The target is a type II toxin-antitoxin system RelE/ParE family toxin from Spirosomataceae.

Target sequence: MNQAKEVYWSALAKDTYADLLKYLLDNYPSEIAINLDEKVKNLINSLQYFDQLCPPSKVVKNYHKCVINKHNSLIYRINNNHIEIVAFIDNRSDFAY

Starting minibinder sequence: MTPEERAREAFRALMEVLDREGVDLGVEWPGKDRRPIIEYIIILMGAARDEDYSPEIRELARRFADALLEYRRAVVAEAYAAQ

Structure prediction before any mutation:
Amino acid sequence: MNQAKEVYWSALAKDTYADLLKYLLDNYPSEIAINLDEKVKNLINSLQYFDQLCPPSKVVKNYHKCVINKHNSLIYRINNNHIEIVAFIDNRSDFAY
Amino acid sequence: MTPEERAREAFRALMEVLDREGVDLGVEWPGKDRRPIIEYIIILMGAARDEDYSPEIRELARRFADALLEYRRAVVAEAYAAQ
């Protein structure tokens, strides 16, 4: 296995992820938010070793979109030796396929 | 200045340069529903890092993205306070 790339979170990613977790905690049992957080952590860990894991975005050059679940996706980009988490988006947005 | 006023100033500055250079990023002011704020920030962050665009466009795209983020933070905060 190659060395893991460093991961950086954009301000937008931090904000949209916090919004997503708050929405889940406000509307569902806490297990839903916990399970999502675990899934996201596992996905980011995979991206650190397999940076082409998710398909490229059709909208922004060098961005990739990972579907997390029915409702949400993660946008990331690759820059040399690091992965930047760009945003968490609703799958019904213009960035959905 | 309010976050909205700062974002509108950054928008105007970017639109002037885009018009001068004949470039279209596919962004506009979000409108009253504010639905596209996140999507515009993503597009602008991409443009700010795209060497196909002039340095002036890249800098102004970054400024507008930052201003839109601050504006979105204010809109989200107001929405939660109203609940």
């Amino acid at each position: 296995m190659n060395q893991a790339k460093e991961v950086y979170w954009s301000a937008l990613a931090k904000d949209t992820y916090a919004d997503l977790l708050k929405y889940l905690l406000d509307n569902y049992p806490s297990e839903i938010a916990i399970n999502l957080d675990e899934k996201v952590k596992n996905l980011i860990n995979s991206l650190q070793y397999f940076d082409q894991l998710c398909p490229p975005s059709k909208v922004v050059k060098n961005y990739h979109k990972c579907v997390i679940n029915k409702h949400n996706s993660l946008i990331y980009r690759i820059n040399n030796n690091h992965i930047e988490i760009v945003a968490f988006i609703d799958n019904r947005s213009d960035f959905a396929y | 200045m309010t976050p909205e006023e700062r974002a509108r100033e950054a928008f105007r500055a970017l639109m002037e340069v885009l018009d001068r250079e004949g470039v279209d990023l596919g962004v506009e002011w979000p409108g009253k529903d504010r639905r596209p704020i996140i999507e515009y920030i993503i597009i602008l962050m991409g443009a700010a890092r795209d060497e196909d665009y002039s340095p002036e466009i890249r800098e102004l795209a970054r400024r507008f993205a930052d201003a839109l983020l601050e504006y979105r933070r204010a809109v989200v905060a107001e929405a939660y306070a109203a609940q």

Every structure and outcome described here is a computer prediction, not a measurement.

## Variant 1: position 73

The starting design is our first template, the best design so far. What happens with an edit of R to Y at position 73, where the binder forms a salt bridge with the target's D15?

Result: The variant ranks far worse and is set aside. It cannot be placed reliably on the target, possibly because neutral tyrosine gives up the charge pairing with D15.

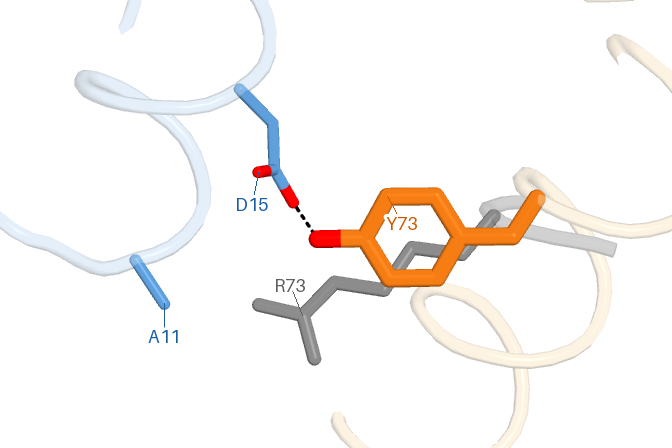
R to Y at position 73, with the old side chain in gray, the new one in orange and target residues A11 and D15 in blue. The close-ups each come from a single predicted structure, whose polar contacts are dashed; the text goes by what most predictions agree on, which may be fewer bonds.

## Variant 2: positions 50 and 72

The binder's D50 and R72 form salt bridges with the target's K61 and D19, respectively. What comes of D to Q at position 50 together with R to H at position 72?

Result: The pair is expected to hurt, so the template stays. Q50 finds no lasting partner, while H72 lies against target F95 and Y97, hydrogen bonding to the latter. Other contacts disappear, including binder D52's bridge to K61. Releasing that lysine may be the cost, though neither edit can be blamed alone.

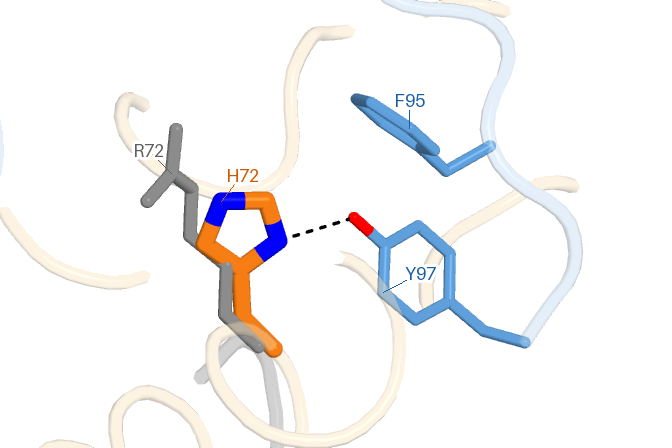
R to H at position 72 near target F95 and Y97, with the old binder overlaid on the new pose.

## Variant 3: positions 35 and 72

What if R to H at position 72 comes instead with R to M at position 35? In the template, these arginines pair with the target's D19 and D94, respectively.

Result: The ranking is about level, and the template is kept. M35 has no stable contact, and H72 again hydrogen bonds to target Y97. The binder shifts, gaining contacts with target I89, V59 and V60 while losing some with A87, V86 and Y63. These changes may roughly cancel.

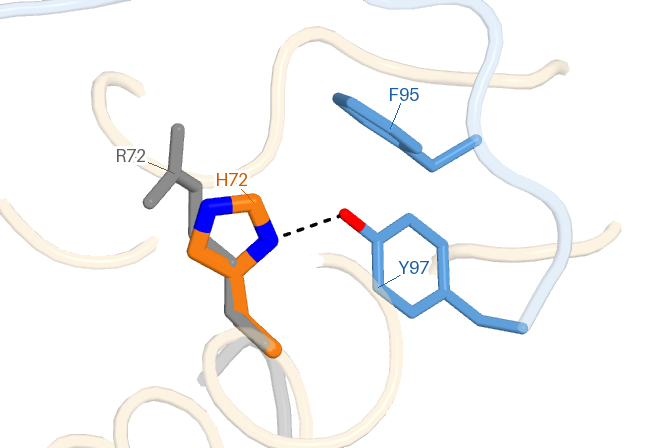
R to H at position 72 beside target F95 and Y97, with the old binder superimposed on this variant's pose.

## Variant 4: positions 42 and 73

Binder I42 nestles against the target's Y63, A87 and F95, while R73 pairs with its D15. How does the design take I to N at position 42 plus R to Q at position 73?

Result: It ranks far worse, with no dependable binding arrangement, and both edits are dropped. Putting a polar amide in a hydrophobic patch and removing a salt bridge could each contribute.

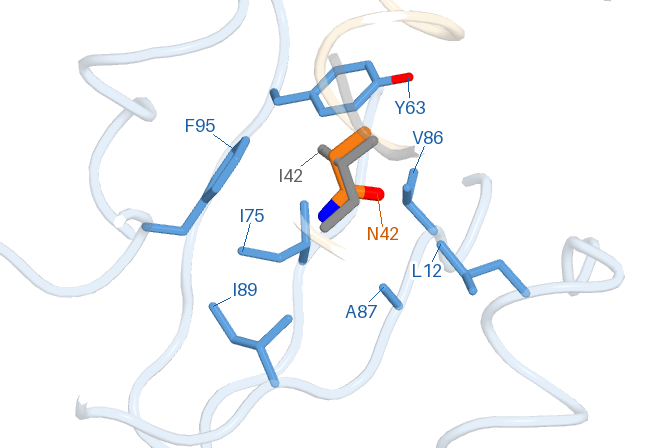
I to N at position 42, laid onto the template's pose among target residues including Y63, A87 and F95.

## Variant 5: position 39

E39, on the binder's second helix, touches the target's S93 and F95 and sits near its negatively charged D94. What does E to H at position 39 do?

Result: This edit is expected to help greatly, and the variant becomes the template. H39 rests against target F95 and Y97, and binder I42 now reaches Y97 too. Relief of the repulsion with D94 is a likely reason, with the ring's own contribution less certain.

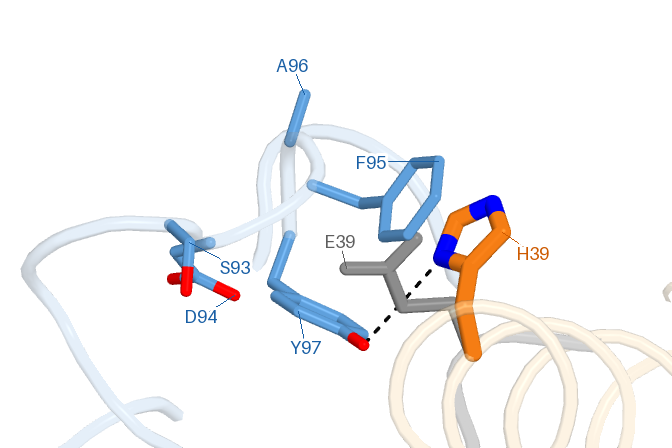
E to H at position 39 alongside the target's stretch from S93 to Y97.

## Variant 6: position 42

In the new template, I42 sits against the target's Y63, A87 and Y97. How does I to F at position 42 fare?

Result: It ranks far worse, so isoleucine stays. F42 touches target V59, V60, Y63, I75, V86 and Y97, but leaves A87, and binder M45 loses touch with V86. The larger ring probably disturbs the neighboring fit, despite its wider reach.

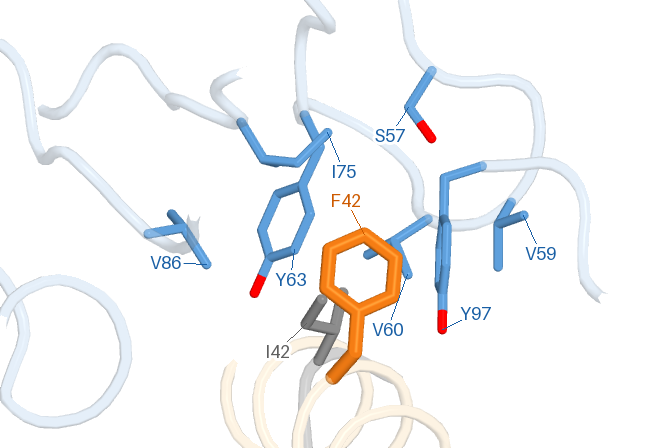
I to F at position 42, with target residues including V59, V60, Y63, I75, V86 and Y97.

## Variant 7: position 72

R72, on the binder's third helix, forms a salt bridge with target D19. What follows from R to E at position 72?

Result: The edit is expected to hurt badly and is discarded. No trustworthy placement of the binder emerges. Glutamate would face the target's acidic D19, with D15 nearby, so attraction plausibly turns into repulsion.

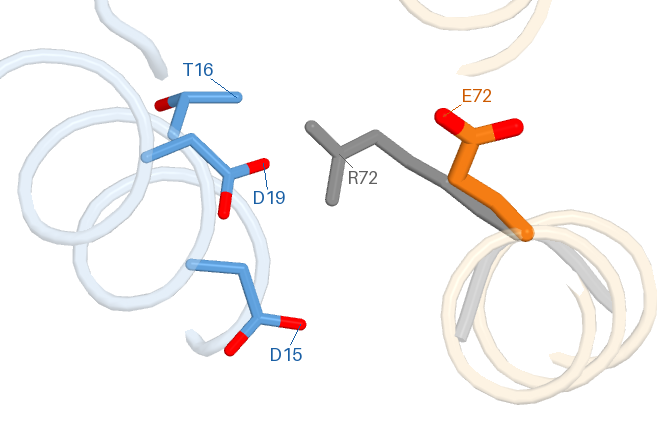
R to E at position 72, laid onto the template's pose near target D15, T16 and D19.

## Variant 8: position 35

What about R to F at position 35? In the current template, this arginine makes a salt bridge with the target's D90.

Result: The variant ranks worse and is not kept. F35 makes no consistent contact with the target, which suggests that a charge pair is surrendered with no packing gained in return.

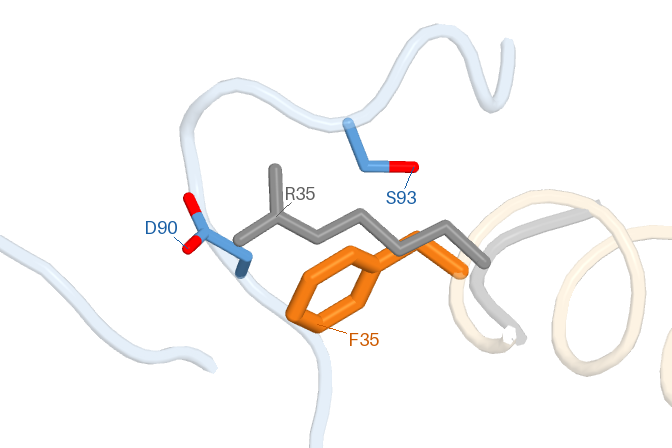
R to F at position 35 near the target's D90 and S93.

## Variant 9: positions 39 and 42

Binder H39 touches target F95 and Y97, and binder I42 touches target Y63, A87 and Y97. Where do H to E at position 39 and I to V at position 42 leave the design?

Result: Together they rank far worse, leaving the pose uncertain and the template unchanged. Glutamate has already compared poorly with histidine here, so its return may be explanation enough. The shorter valine could also loosen the packing.

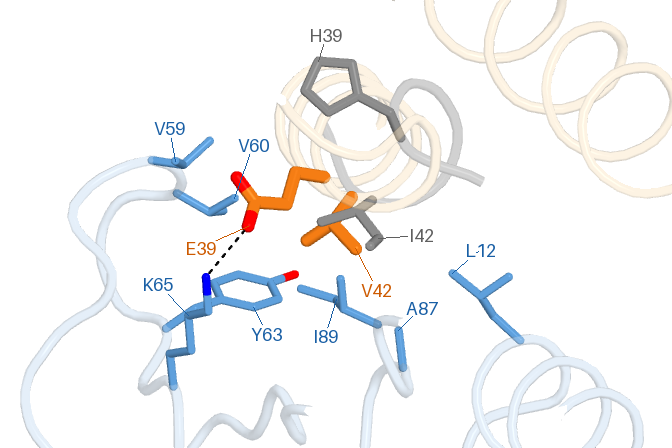
I to V at position 42 and H to E at position 39, with target residues including V59, V60, Y63 and A87.

## Variant 10: positions 36 and 39

The binder's P36 and H39 both lean on target F95, and H39 also meets Y97. What is the effect of P to W at position 36 with H to V at position 39?

Result: The combination is expected to hurt a great deal, and neither edit is kept. W36 still contacts F95, but V39 only grazes target S93 and F95, and binder G46 loses its backbone hydrogen bond to target Y63. The helix may sit less well, through either edit or both.

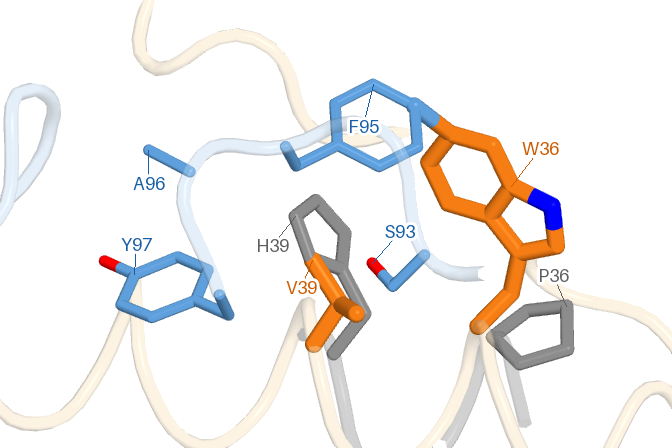
H to V at position 39 and P to W at position 36 beside target S93, F95, A96 and Y97.

## Variant 11: position 39

How does H to L at position 39 compare, as a single edit? The histidine it replaces lies against the target's F95 and Y97.

Result: Leucine ranks worse, so histidine remains. L39 does not settle against any target residue. Hydrophobic character alone is apparently not enough to engage these aromatic side chains.

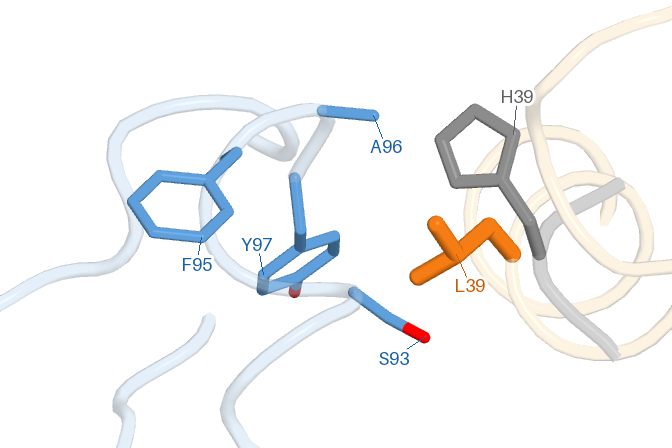
H to L at position 39 with target S93, F95, A96 and Y97.

## Variant 12: position 69

L69, on the binder's third helix, is tucked against the target's A11 and L12. What does L to Y at position 69 bring?

Result: This variant ranks far worse, and the template stands. Y69 keeps those contacts and hydrogen bonds to target D15, but binder R73 loses its salt bridge to that same aspartate. The new bond seems to displace a more valuable interaction.

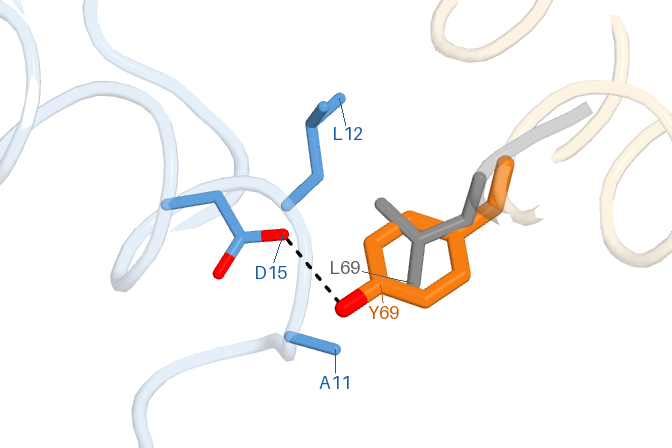
L to Y at position 69 next to target A11, L12 and D15.

## Variant 13: position 42

What happens with I to A at position 42, where the binder meets the target's Y63, A87 and Y97?

Result: Alanine is expected to hurt severely and is not carried forward. The binder has no convincing position on the target. A lone methyl group probably leaves the hydrophobic patch underfilled. Taken with the phenylalanine variant, this suggests a narrow tolerance for size and shape.

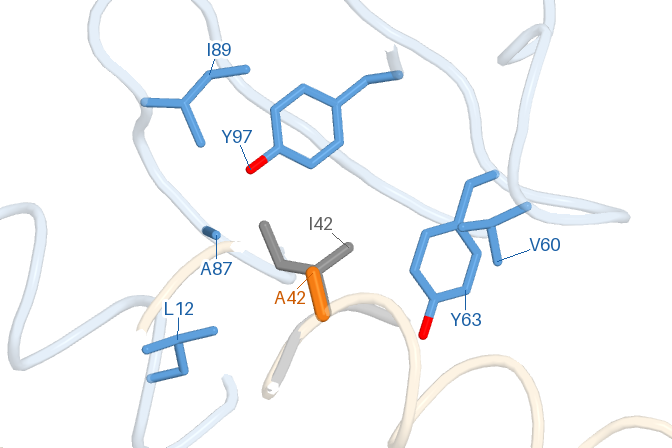
I to A at position 42, laid onto the template's pose among target residues including Y63, A87 and Y97.

## Variant 14: position 39

The ring of binder H39 contacts the target's F95 and Y97. How does the design respond to H to G at position 39, which removes the side chain?

Result: It ranks about the same, and the template keeps histidine. G39 only brushes F95 and Y97, so the ring's packing appears dispensable, and the earlier gain may come mostly from removing glutamate. The contacts do not explain why glycine is tolerated better than leucine.

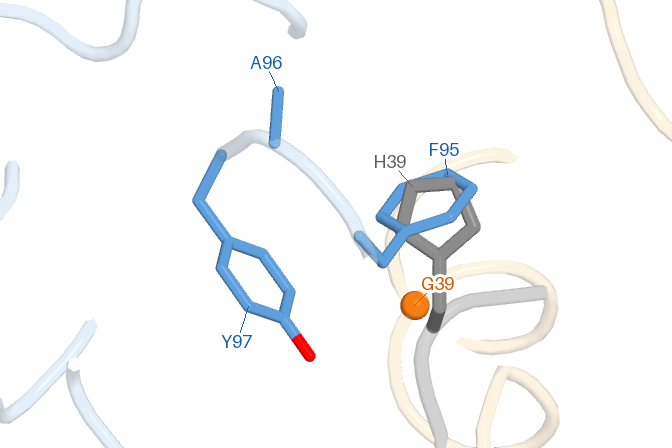
H to G at position 39 beside target F95, A96 and Y97.

## Variant 15: position 72

Binder R72 pairs its positive charge with target D19. What comes of R to Y at position 72?

Result: The variant ranks better and takes over as the template. Y72 hydrogen bonds to D19, so a positive charge is evidently not required here. Tyrosine may serve the same partner with a less flexible side chain, which has less freedom to lose on binding.

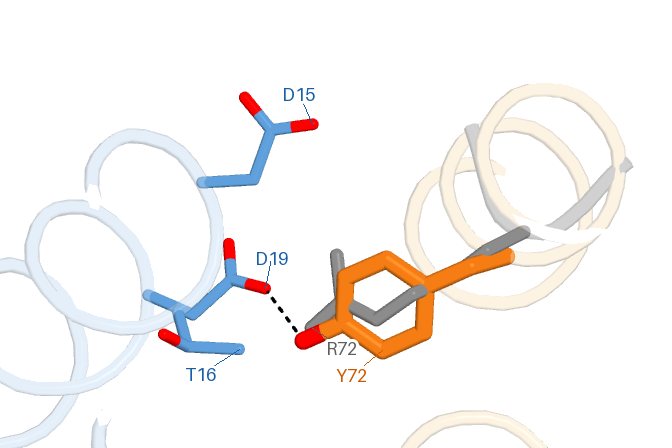
R to Y at position 72 with target D15, T16 and D19.

## Variant 16: positions 49 and 80

Binder R49 hydrogen bonds to the target's Y63 and forms a salt bridge with its E84, while lying against its positively charged R77. Binder Y80 rests on target K22. What do R to Q at position 49 and Y to R at position 80 do together?

Result: They are expected to help, and both enter the template. Q49 touches and hydrogen bonds to R77, while R80 keeps the K22 contact and adds a salt bridge to target D19. Binder H39 gains a hydrogen bond to target Y97, and backbone hydrogen bonds link binder I42 and M45 to target Y63 and R77, respectively. Less repulsion and the new charge pair are both plausible causes, but their shares cannot be separated.

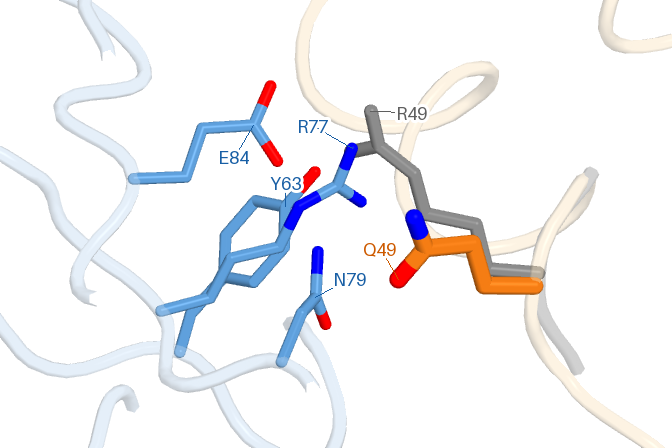
R to Q at position 49 among target Y63, R77, N79 and E84.

## What this target wants

Variant 16 is the best design overall and ranks far better than the start. It carries E to H at position 39, R to Q at position 49, R to Y at position 72 and Y to R at position 80.

Final sequence: MTPEERAREAFRALMEVLDREGVDLGVEWPGKDRRPIIHYIIILMGAAQDEDYSPEIRELARRFADALLEYYRAVVAEARAAQ

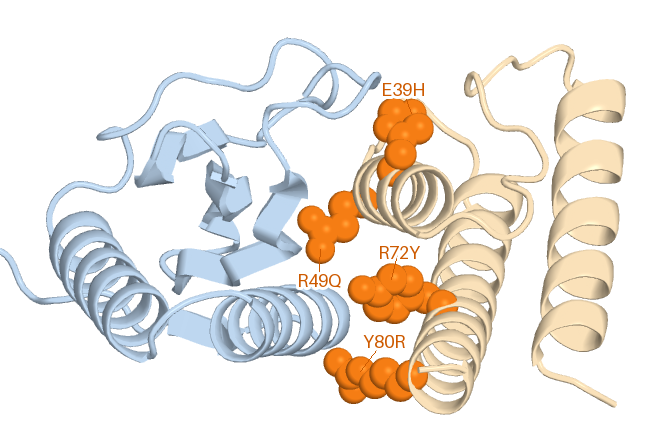
The final complex, with the target in pale blue, the binder in pale orange and side chains that differ from the start as orange spheres.

The predictions favor a closely fitted hydrophobic center. Binder position 42 prefers isoleucine, against target Y63, A87 and Y97, to either phenylalanine or alanine. Position 69 prefers leucine to tyrosine against target A11 and L12. Binder I38, I41 and M45 complete this surface, though no variant tests them.

Around that center, the predictions favor complementary polar partners: binder R73 for target D15, R35 for target D90, and Y72 as a hydrogen bond donor for target D19. The binder's acidic D50 and D52 pair with target K61. A neutral Q49 beside target R77 and a positive R80 near target D19 are favored as a combination. At binder position 39, histidine or glycine ranks above leucine or glutamate.

The predictions argue against acidic side chains at binder positions 39 and 72, large changes of size at 42, and edits that cost R73 its salt bridge, even when they add a contact of their own.